# Reading swaps in a minibinder against a DUF3011 protein

The target is a DUF3011 domain-containing protein from Pseudomonadota, or possibly one domain of it: MKWTIGIAILLASQFAAADYYSSLDDDTCWDARNSGGAPCMVVHNTKWSQYSKGNFIVTYRNSCNNRIYARFCNERKDGSEDCGASGIGAGKTKSWSTSNANGRYSYRSIGVERGSKDWVCSGKVSGWHD

The starting binder has 75 residues: SLSPEARAAGEKAYREMLPAYARRNGLPVEQVDMAAFRRYVNDYALRQQPDGLDDEPDFDQDKVFALARLLRELQ

This is the structural model for those sequences.
């Protein structure tokens, strides 16, 4: 019982992080989660390319019943980030590959489909596709 | 030159990508311009593919790399 209260306090600090995103952007970003509260965007696989040496490949899956929008970055050996953004349909995967990579990567969901229209947070990555 | 494993991986990507490319362009497979298809494969490998529907297959990226090498060999 007492430890449950501590967990609730940690969840409140996550709201402070969400408010920080709102202060950087006038529109609210969607947090894509399934009905059980787990993220829709999951890492399906990571691998070093067998056929393009030095290429690091991360494959993401949308575990939800609706389209999501994703941003993903792989780090290069020189420390710079190679980032992209894409929609990922329900149950589909999307891969991001980067040459001269060091194997470090990061990702987040940045939007979710609403009804028949696609949505992204107001901070869209330039050149958005899918 | 490509190893037998890399060639097989490239051929697997070919069998998946060519029909999808044909369907995307409203063509029967036998009417696909192979130079255009080769360019599409290279653009996919370099992440410069055109906008598409989210429901299109996300091809195995490493096998796409193998296919790009295979198509260069045949050129």
């Amino acid at each position: 019982m007492k430890w449950t209260i501590g967990i609730a306090i940690l969840l409140a600090s996550q709201f402070a992080a969400a408010d920080y995103y709102s202060s950087l952007d006038d529109d609210t970003c969607w947090d894509a989660r399934n009905s059980g509260g787990a993220p829709c965007m999951v890492v399906h696989n990571t691998k070093w390319s067998q056929y393009s040496k030095g290429n690091f490949i991360v494959t993401y899956r949308n575990s939800c019943n609706n389209r999501i929008y994703a941003r993903f970055c792989n780090e290069r050996k020189d420390g710079s980030e190679d980032c992209g953004a894409s929609g990922i349909g329900a149950g589909k995967t999307k891969s991001w590959s980067t040459s001269n990579a060091n194997g470090r990567y990061s990702y987040r969901s940045i939007g979710v489909e609403r009804g028949s229209k696609d949505w992204v947070c107001s901070g869209k990555v330039s050149g958005w596709h899918d | 030159s490509l190893s037998p494993e890399a060639r097989a991986a490239g051929e697997k990507a070919y069998r998946e990508m060519l029909p999808a490319y044909a369907r995307r362009n409203g063509l029967p497979v036998e009417q696909v311009d192979m130079a255009a298809f080769r360019r599409y494969v290279n653009d996919y490998a370099l992440r410069q593919q055109p906008d598409g529907l989210d429901d299109e297959p996300d091809f195995d990226q490493d096998k796409v790399f193998a296919l790009a090498r295979l198509l260069r060999e045949l050129q």

The site spans target strands carrying K47, I57 and K92 through S97, plus loops carrying Y51 and R67. The binder's first and third helices gather around target Y51, while the end of its second helix and the following loop reach toward target W96, K94 and R67.

All structures and effects on binding here are a prediction model's plausible guesses, not measurements. Each mutant is compared with its parent, the working design, which is the best so far.

## Q48G/R69L

What happens with glycine at loop position 48 and leucine at 69 in the third helix? The pair is predicted to strengthen binding greatly, and both swaps enter the working design.

Binder R69 only grazed target Y51, whereas L69 lies against it, as suits a nonpolar side chain. The pose shifts, and the binder backbone near G48 gains hydrogen bonds to target K94 and S97, perhaps through glycine's flexibility. Either swap could be responsible.

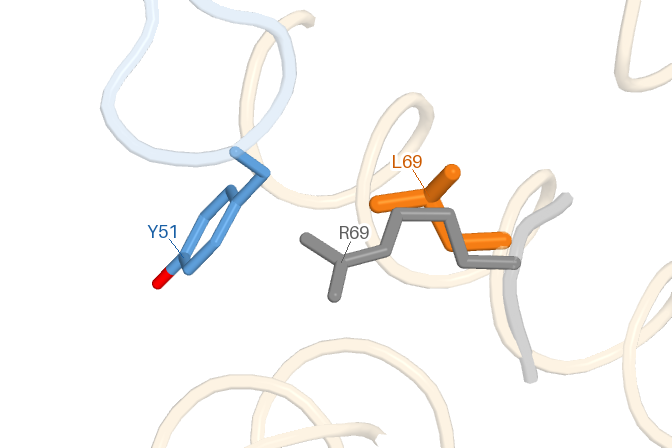
R69L beside target Y51, with the old side chain gray, the new one orange and the target blue. Throughout, dashed lines are the polar contacts of just the one model drawn; the discussion ignores those that don't recur across predictions.

## G48Q/F65H

Suppose glutamine returns to 48 and histidine enters the third helix at 65? This mutant is predicted to bind far more weakly.

Binder H65 hydrogen-bonds to target S49 and S97 and keeps most of phenylalanine's packing. Yet the binder moves, and its backbone at 47 and 49 loses hold of target K94. New hydrogen bonds need not make a better interface.

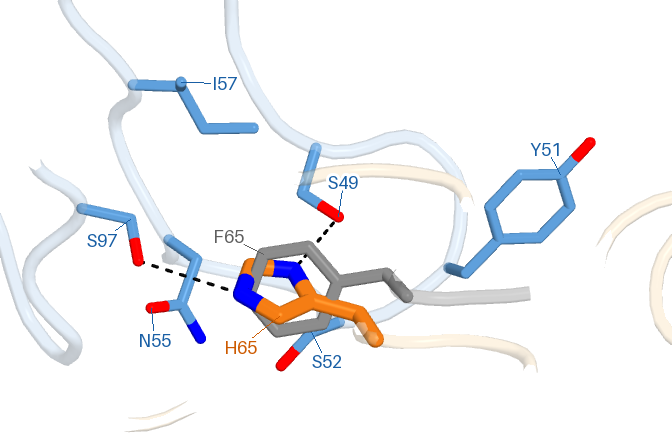
F65H among target S49, Y51, S52, N55, I57 and S97.

## L46K/F65I

How about lysine at 46, late in the second helix, with isoleucine at 65? Together they are predicted to boost binding, and both are carried forward.

Binder K46 keeps leucine's backbone bonds to target S97, adding a salt bridge to D82 and packing against W96. Binder I65 retains only target I57 of phenylalanine's partners. The loop also gains salt bridges to target K92 and K94, so the credit cannot be assigned here.

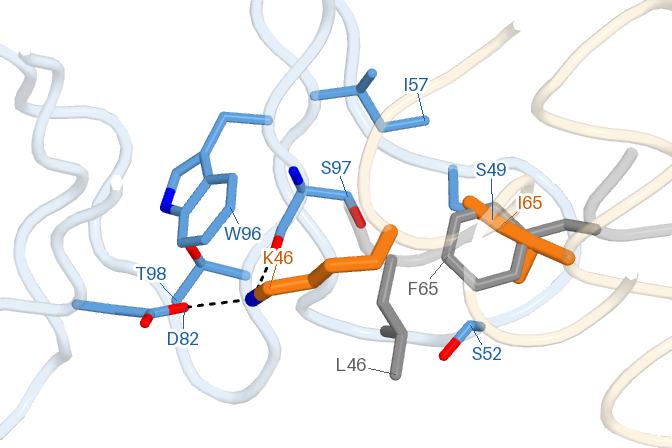
L46K and F65I with target I57, D82, W96 and S97.

## Q61Y/D62M

What do tyrosine and methionine do early in the third helix? They are predicted to diminish binding sharply.

Binder Q61 hydrogen-bonded to target S95, while D62 paired with target K47 and hydrogen-bonded to S49 and the Q50 backbone. Methionine cannot reproduce that carboxylate network, a plausible cause, though the mutant has no reliable pose to inspect.

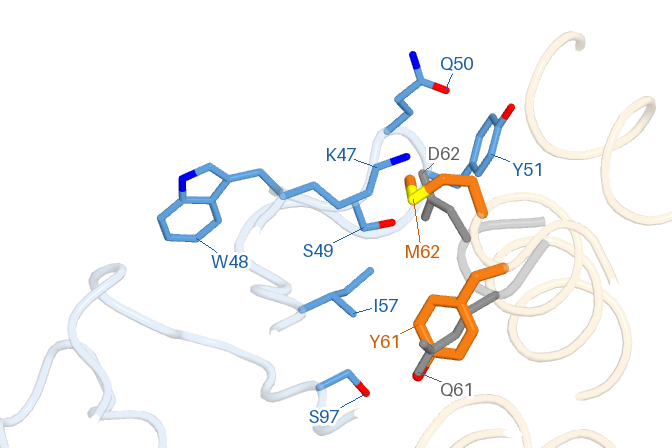
Q61Y/D62M laid onto the earlier pose, near target K47, S49, Q50 and Y51.

## K46N/Q49W

How does asparagine at 46 fare alongside tryptophan at loop position 49? Binding is predicted to weaken greatly.

Binder W49 rests on target K94, which glutamine only brushed, but N46 gives up lysine's contacts with target D82 and W96 and its bonds to S97. In the shifted pose, the added packing apparently cannot compensate.

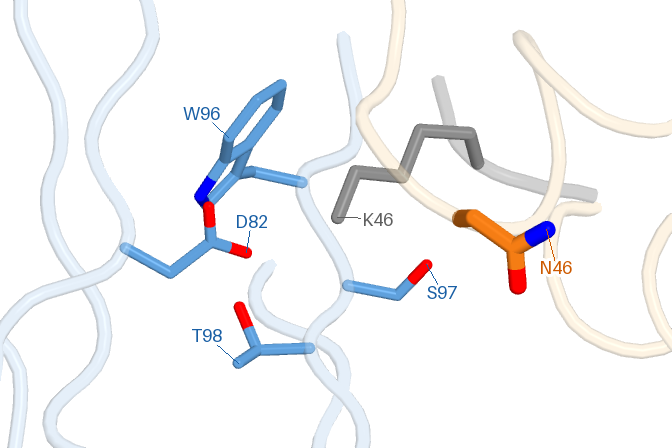
K46N beside target D82, W96 and S97.

## K46L/K63A

What if 46 reverts to leucine while 63, in the third helix, becomes alanine? Predicted binding is essentially unchanged, and the working design stays.

Binder position 63 hardly reaches target Y51 either way. Binder L46 loses the salt bridge to target D82, which therefore looks dispensable. This hints that F65I mattered in the earlier gain, although K63A clouds the comparison.

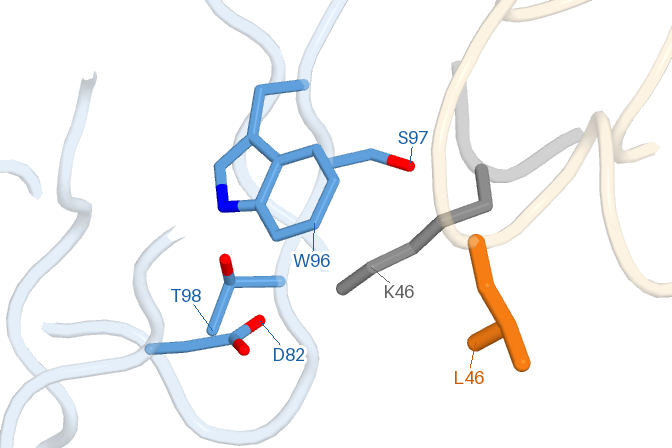
K46L beside target D82, W96 and S97.

## A6M/D62K

What follows from methionine at 6 in the first helix and a charge reversal at 62? The mutant is predicted to bind much more weakly.

No dependable pose emerges. Lysine would put a positive charge beside target K47, where binder D62 made a salt bridge. Methionine might also crowd target Y51, against which binder A6 sat.

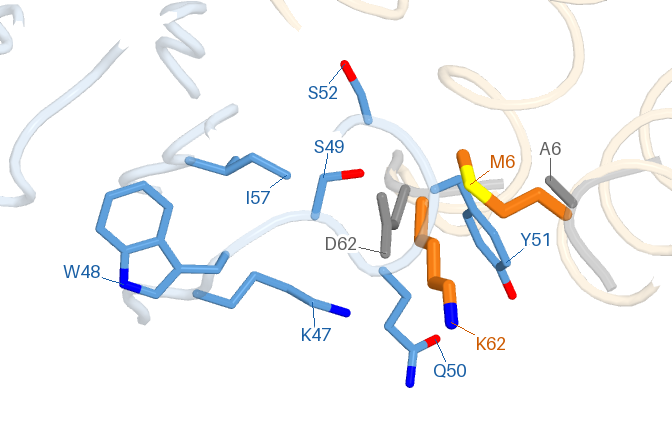
A6M/D62K laid onto the earlier pose, near target K47, S49 and Y51.

## K46N/D62K

And if that reversal comes with asparagine at 46 instead? This too is predicted to weaken binding severely.

Again the binder cannot be placed with confidence. Its links from 46 to target S97 and from 62 to target K47 are both at risk, and their shares of the loss cannot be separated.

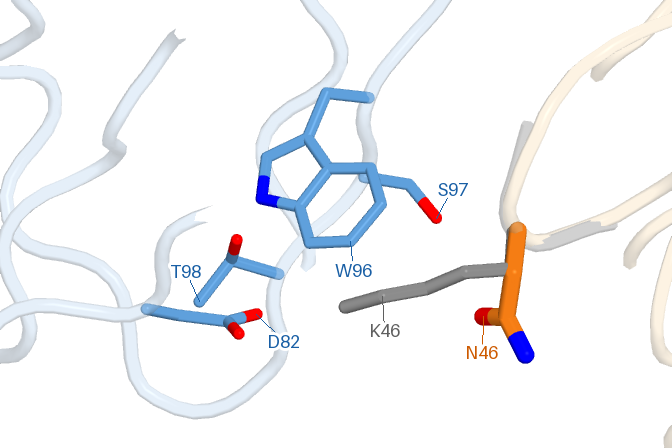
K46N laid onto the earlier pose, beside target D82, W96 and S97.

## K63M/A66D

How does the third helix take methionine at 63 and aspartate at 66? The swaps are predicted to diminish binding greatly, leaving no trustworthy pose.

Binder K63 was peripheral, but A66 lay against target Y51. Pressing a carboxylate onto an aromatic ring would strip away its water without offering a countercharge, making A66D the likelier cause.

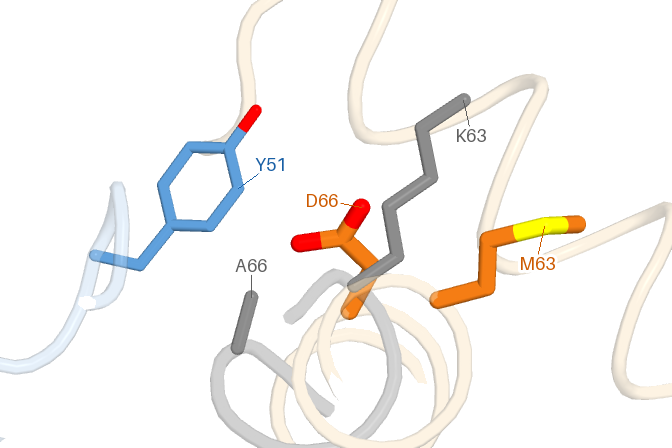
K63M and A66D beside target Y51.

## Q49N/A66S

What about asparagine at 49 and serine at 66? This mutant is predicted to bind more weakly.

Binder N49 still skims target K94, and S66 still meets target Y51, so the contacts do not explain the loss. Possibly a hydroxyl suits the ring less well than alanine's methyl.

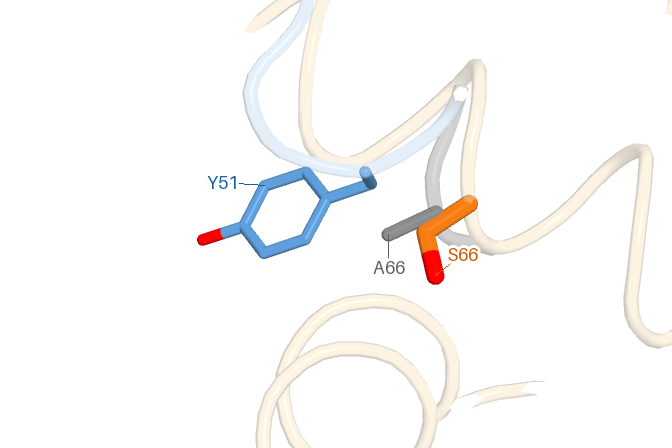
A66S beside target Y51.

## R47W/D51Y

What if aromatics replace the charges at 47, ending the second helix, and 51, in the loop? Binding is predicted to stay about level, and neither swap is kept.

Binder W47 preserves the backbone bond to target S95 and spreads beyond W96 onto F72, A85, S86 and K94. Binder Y51 forfeits aspartate's salt bridges to target R67 and K94. A gain and a loss may be cancelling.

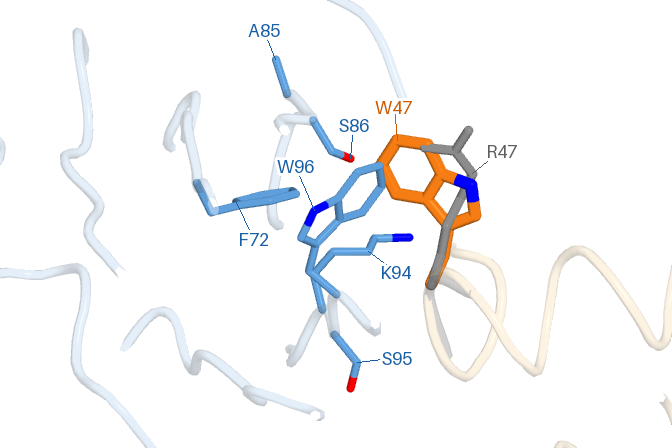
R47W among target F72, A85, S86, K94 and W96.

## A6I/G48N

What comes of isoleucine at 6 with asparagine at 48? They are predicted to weaken binding substantially.

Binder I6 touches target Y51 as alanine did. However, the pose shifts, and binder 46 and 47 lose their backbone pairing with target S97 and S95. As with G48Q, a side chain at 48 may hinder a close approach to this strand.

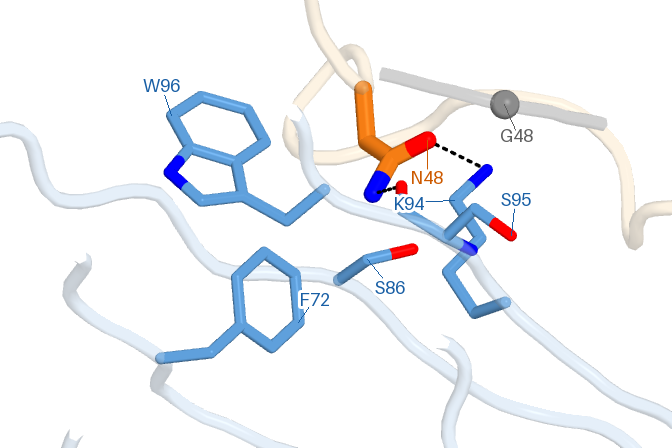
G48N near target K94, S95 and W96, with the old binder laid onto the new pose.

## A45P/K46P

How do two prolines behave near the second helix's end? Much weaker binding is predicted.

Binder P45 leans on target W96 but loses alanine's backbone bond to S97, and P46 makes no lasting contact in the altered pose. Proline has a constrained backbone and no amide hydrogen, so two in succession may distort this segment.

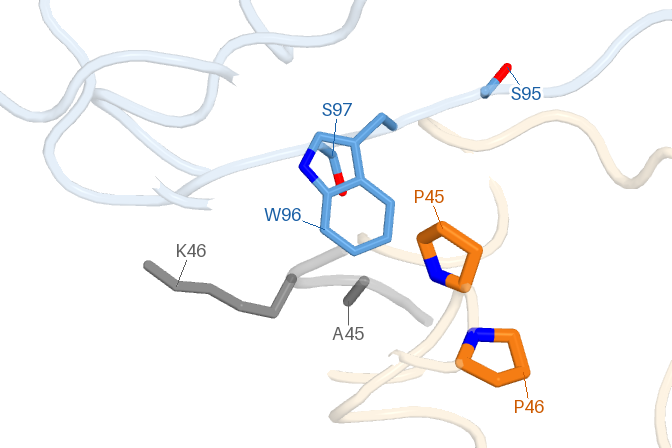
A45P/K46P near target S95, W96 and S97, with the old binder laid onto the new pose.

## K46N/R47V

Suppose the second helix ends in asparagine and valine? The mutant is predicted to bind far more weakly.

Binder V47 still contacts target W96 but lacks the backbone bond to S95, and N46 loses the bonds to target S97. Every mutant containing N46 so far fares badly, which casts suspicion on it without isolating it.

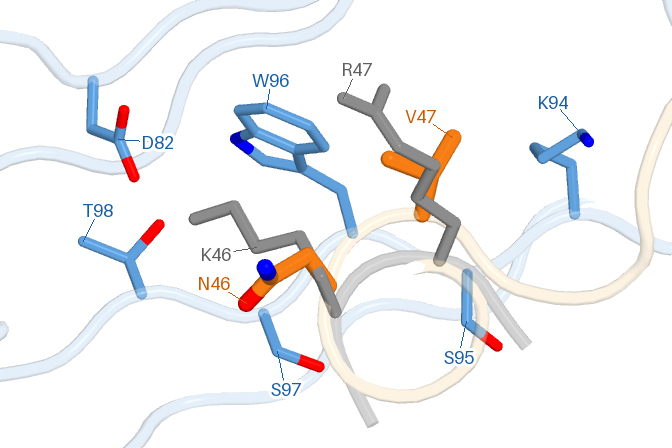
K46N/R47V beside target D82, S95, W96 and S97.

## K46P/Q49A

What does proline at 46 do when paired with alanine at 49? This mutant is predicted to bind more tightly and becomes the working design.

Binder P46 drops the salt bridge to target D82 but keeps a backbone bond to S97, which proline's carbonyl can accept. The backbones of binder R47 and A49 now bond to target K94, and binder D51 reaches target G87. Backbone fit seems to matter more here than charge.

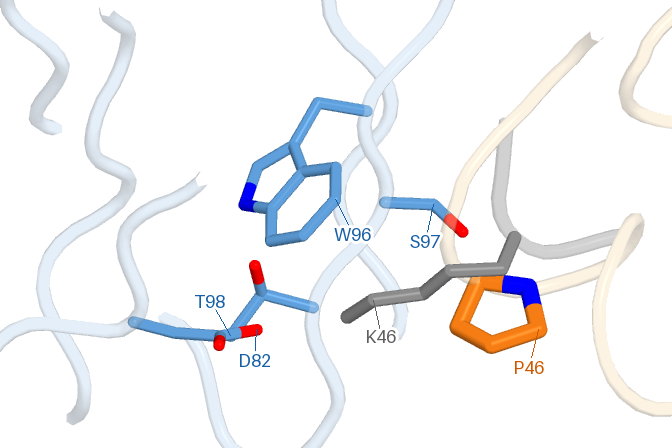
K46P beside target D82, W96 and S97.

## A49L/I65L

How do leucines at 49 and 65 compare? They are predicted to diminish binding markedly.

Binder L65 adds target S52 and N55 to isoleucine's contact with I57. But L49 loses its backbone bond to target K94, and the repositioned binder no longer links P46 to target S97. Wider packing seemingly cannot replace that strand contact.

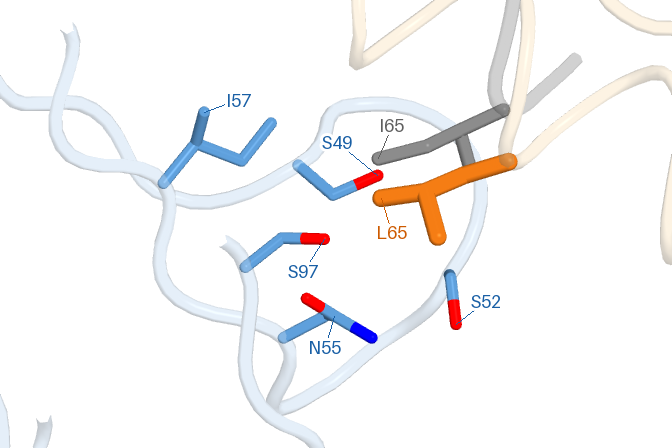
I65L among target S52, N55 and I57.

## D54L/L69F

What happens with leucine at loop position 54 and phenylalanine at 69? Binding is predicted to weaken sharply.

Binder F69 keeps target Y51 and adds S52, while L54 loses aspartate's salt bridge to target R67 and backbone bond to K92. The pose shifts too. This basic patch probably prefers an acid, though the larger ring may contribute.

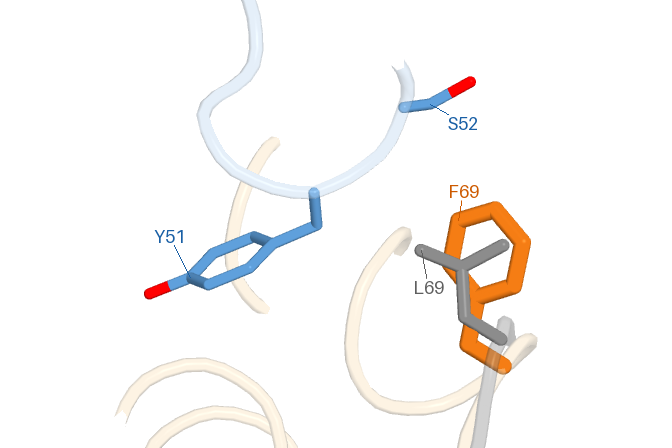
L69F beside target Y51 and S52.

## P46L/I65L

And with leucines at 46 and 65? The mutant is predicted to bind more weakly.

Binder L46 keeps the backbone bond to target S97, and L65 stays on target I57. Binder A45 loses its bond to target S97, but R47 gains one, along with a salt bridge to target D82. The contacts offer no clear explanation.

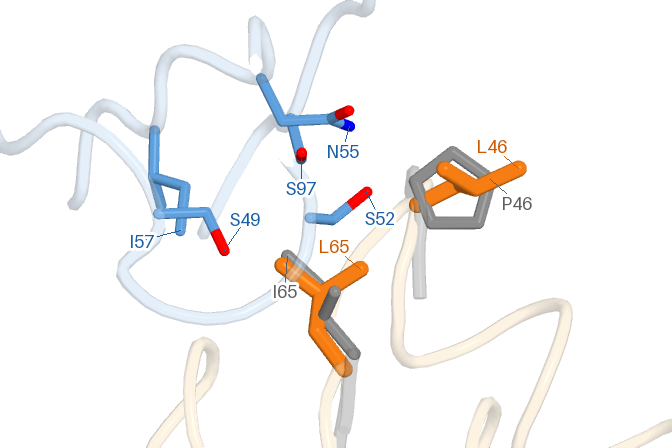
P46L/I65L with target S52, N55, I57 and S97.

## P46L/A49P

What if proline moves to 49, leaving leucine at 46? The move is predicted to diminish binding greatly.

Binder P49 retains the backbone bond to target K94 and settles against K94 and S95, but L46 now scarcely reaches target S97. Stiffening the loop may pull the helix end out of alignment.

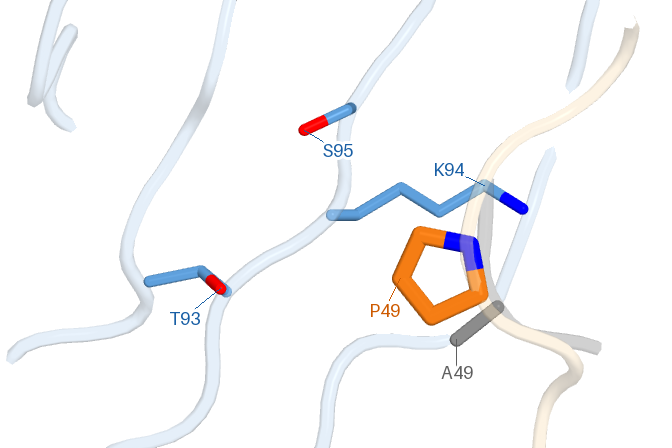
A49P beside target T93, K94 and S95.

## What this target wants from a binder

The best design carries K46P on top of the earlier gains, for a net change of L46P/Q48G/Q49A/F65I/R69L, and is predicted to bind far more tightly than the start: SLSPEARAAGEKAYREMLPAYARRNGLPVEQVDMAAFRRYVNDYAPRGAPDGLDDEPDFDQDKVIALALLLRELQ

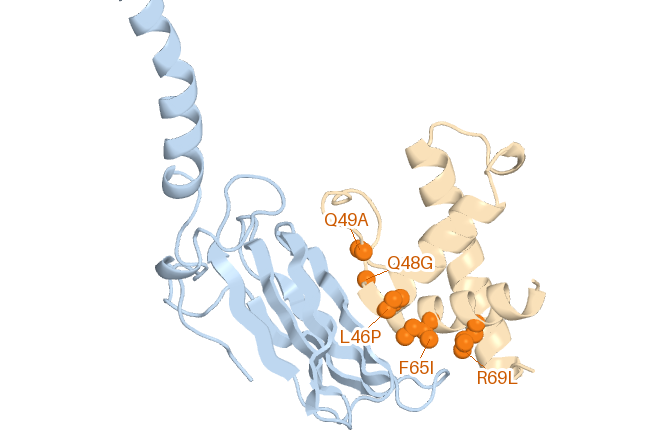
The final complex, with the target pale blue, the binder pale orange and side chains that differ from the start as orange spheres.

Along target K94 through S97, the predictions favor backbone hydrogen bonds from binder positions 45 to 49. The preferred combination is A45, P46, G48 and A49, with R47 lying on target W96. Tryptophan may also serve at 47.

Around target Y51, they favor nonpolar binder residues: small alanines at 6, 9 and 66, and leucine at 69. Nearby, binder I65 covers target I57. The target's positive charges are best met by acids, with binder D62 facing target K47, binder D51 and D54 facing target R67, and binder D58 facing target K92.

The predictions disfavor replacing binder D62 or D54, adding a side chain at 48, or placing asparagine at 46, prolines at both 45 and 46, bulk or proline at 49, or a polar group at 66. Because the swaps come in pairs, each of these single-position preferences remains an inference.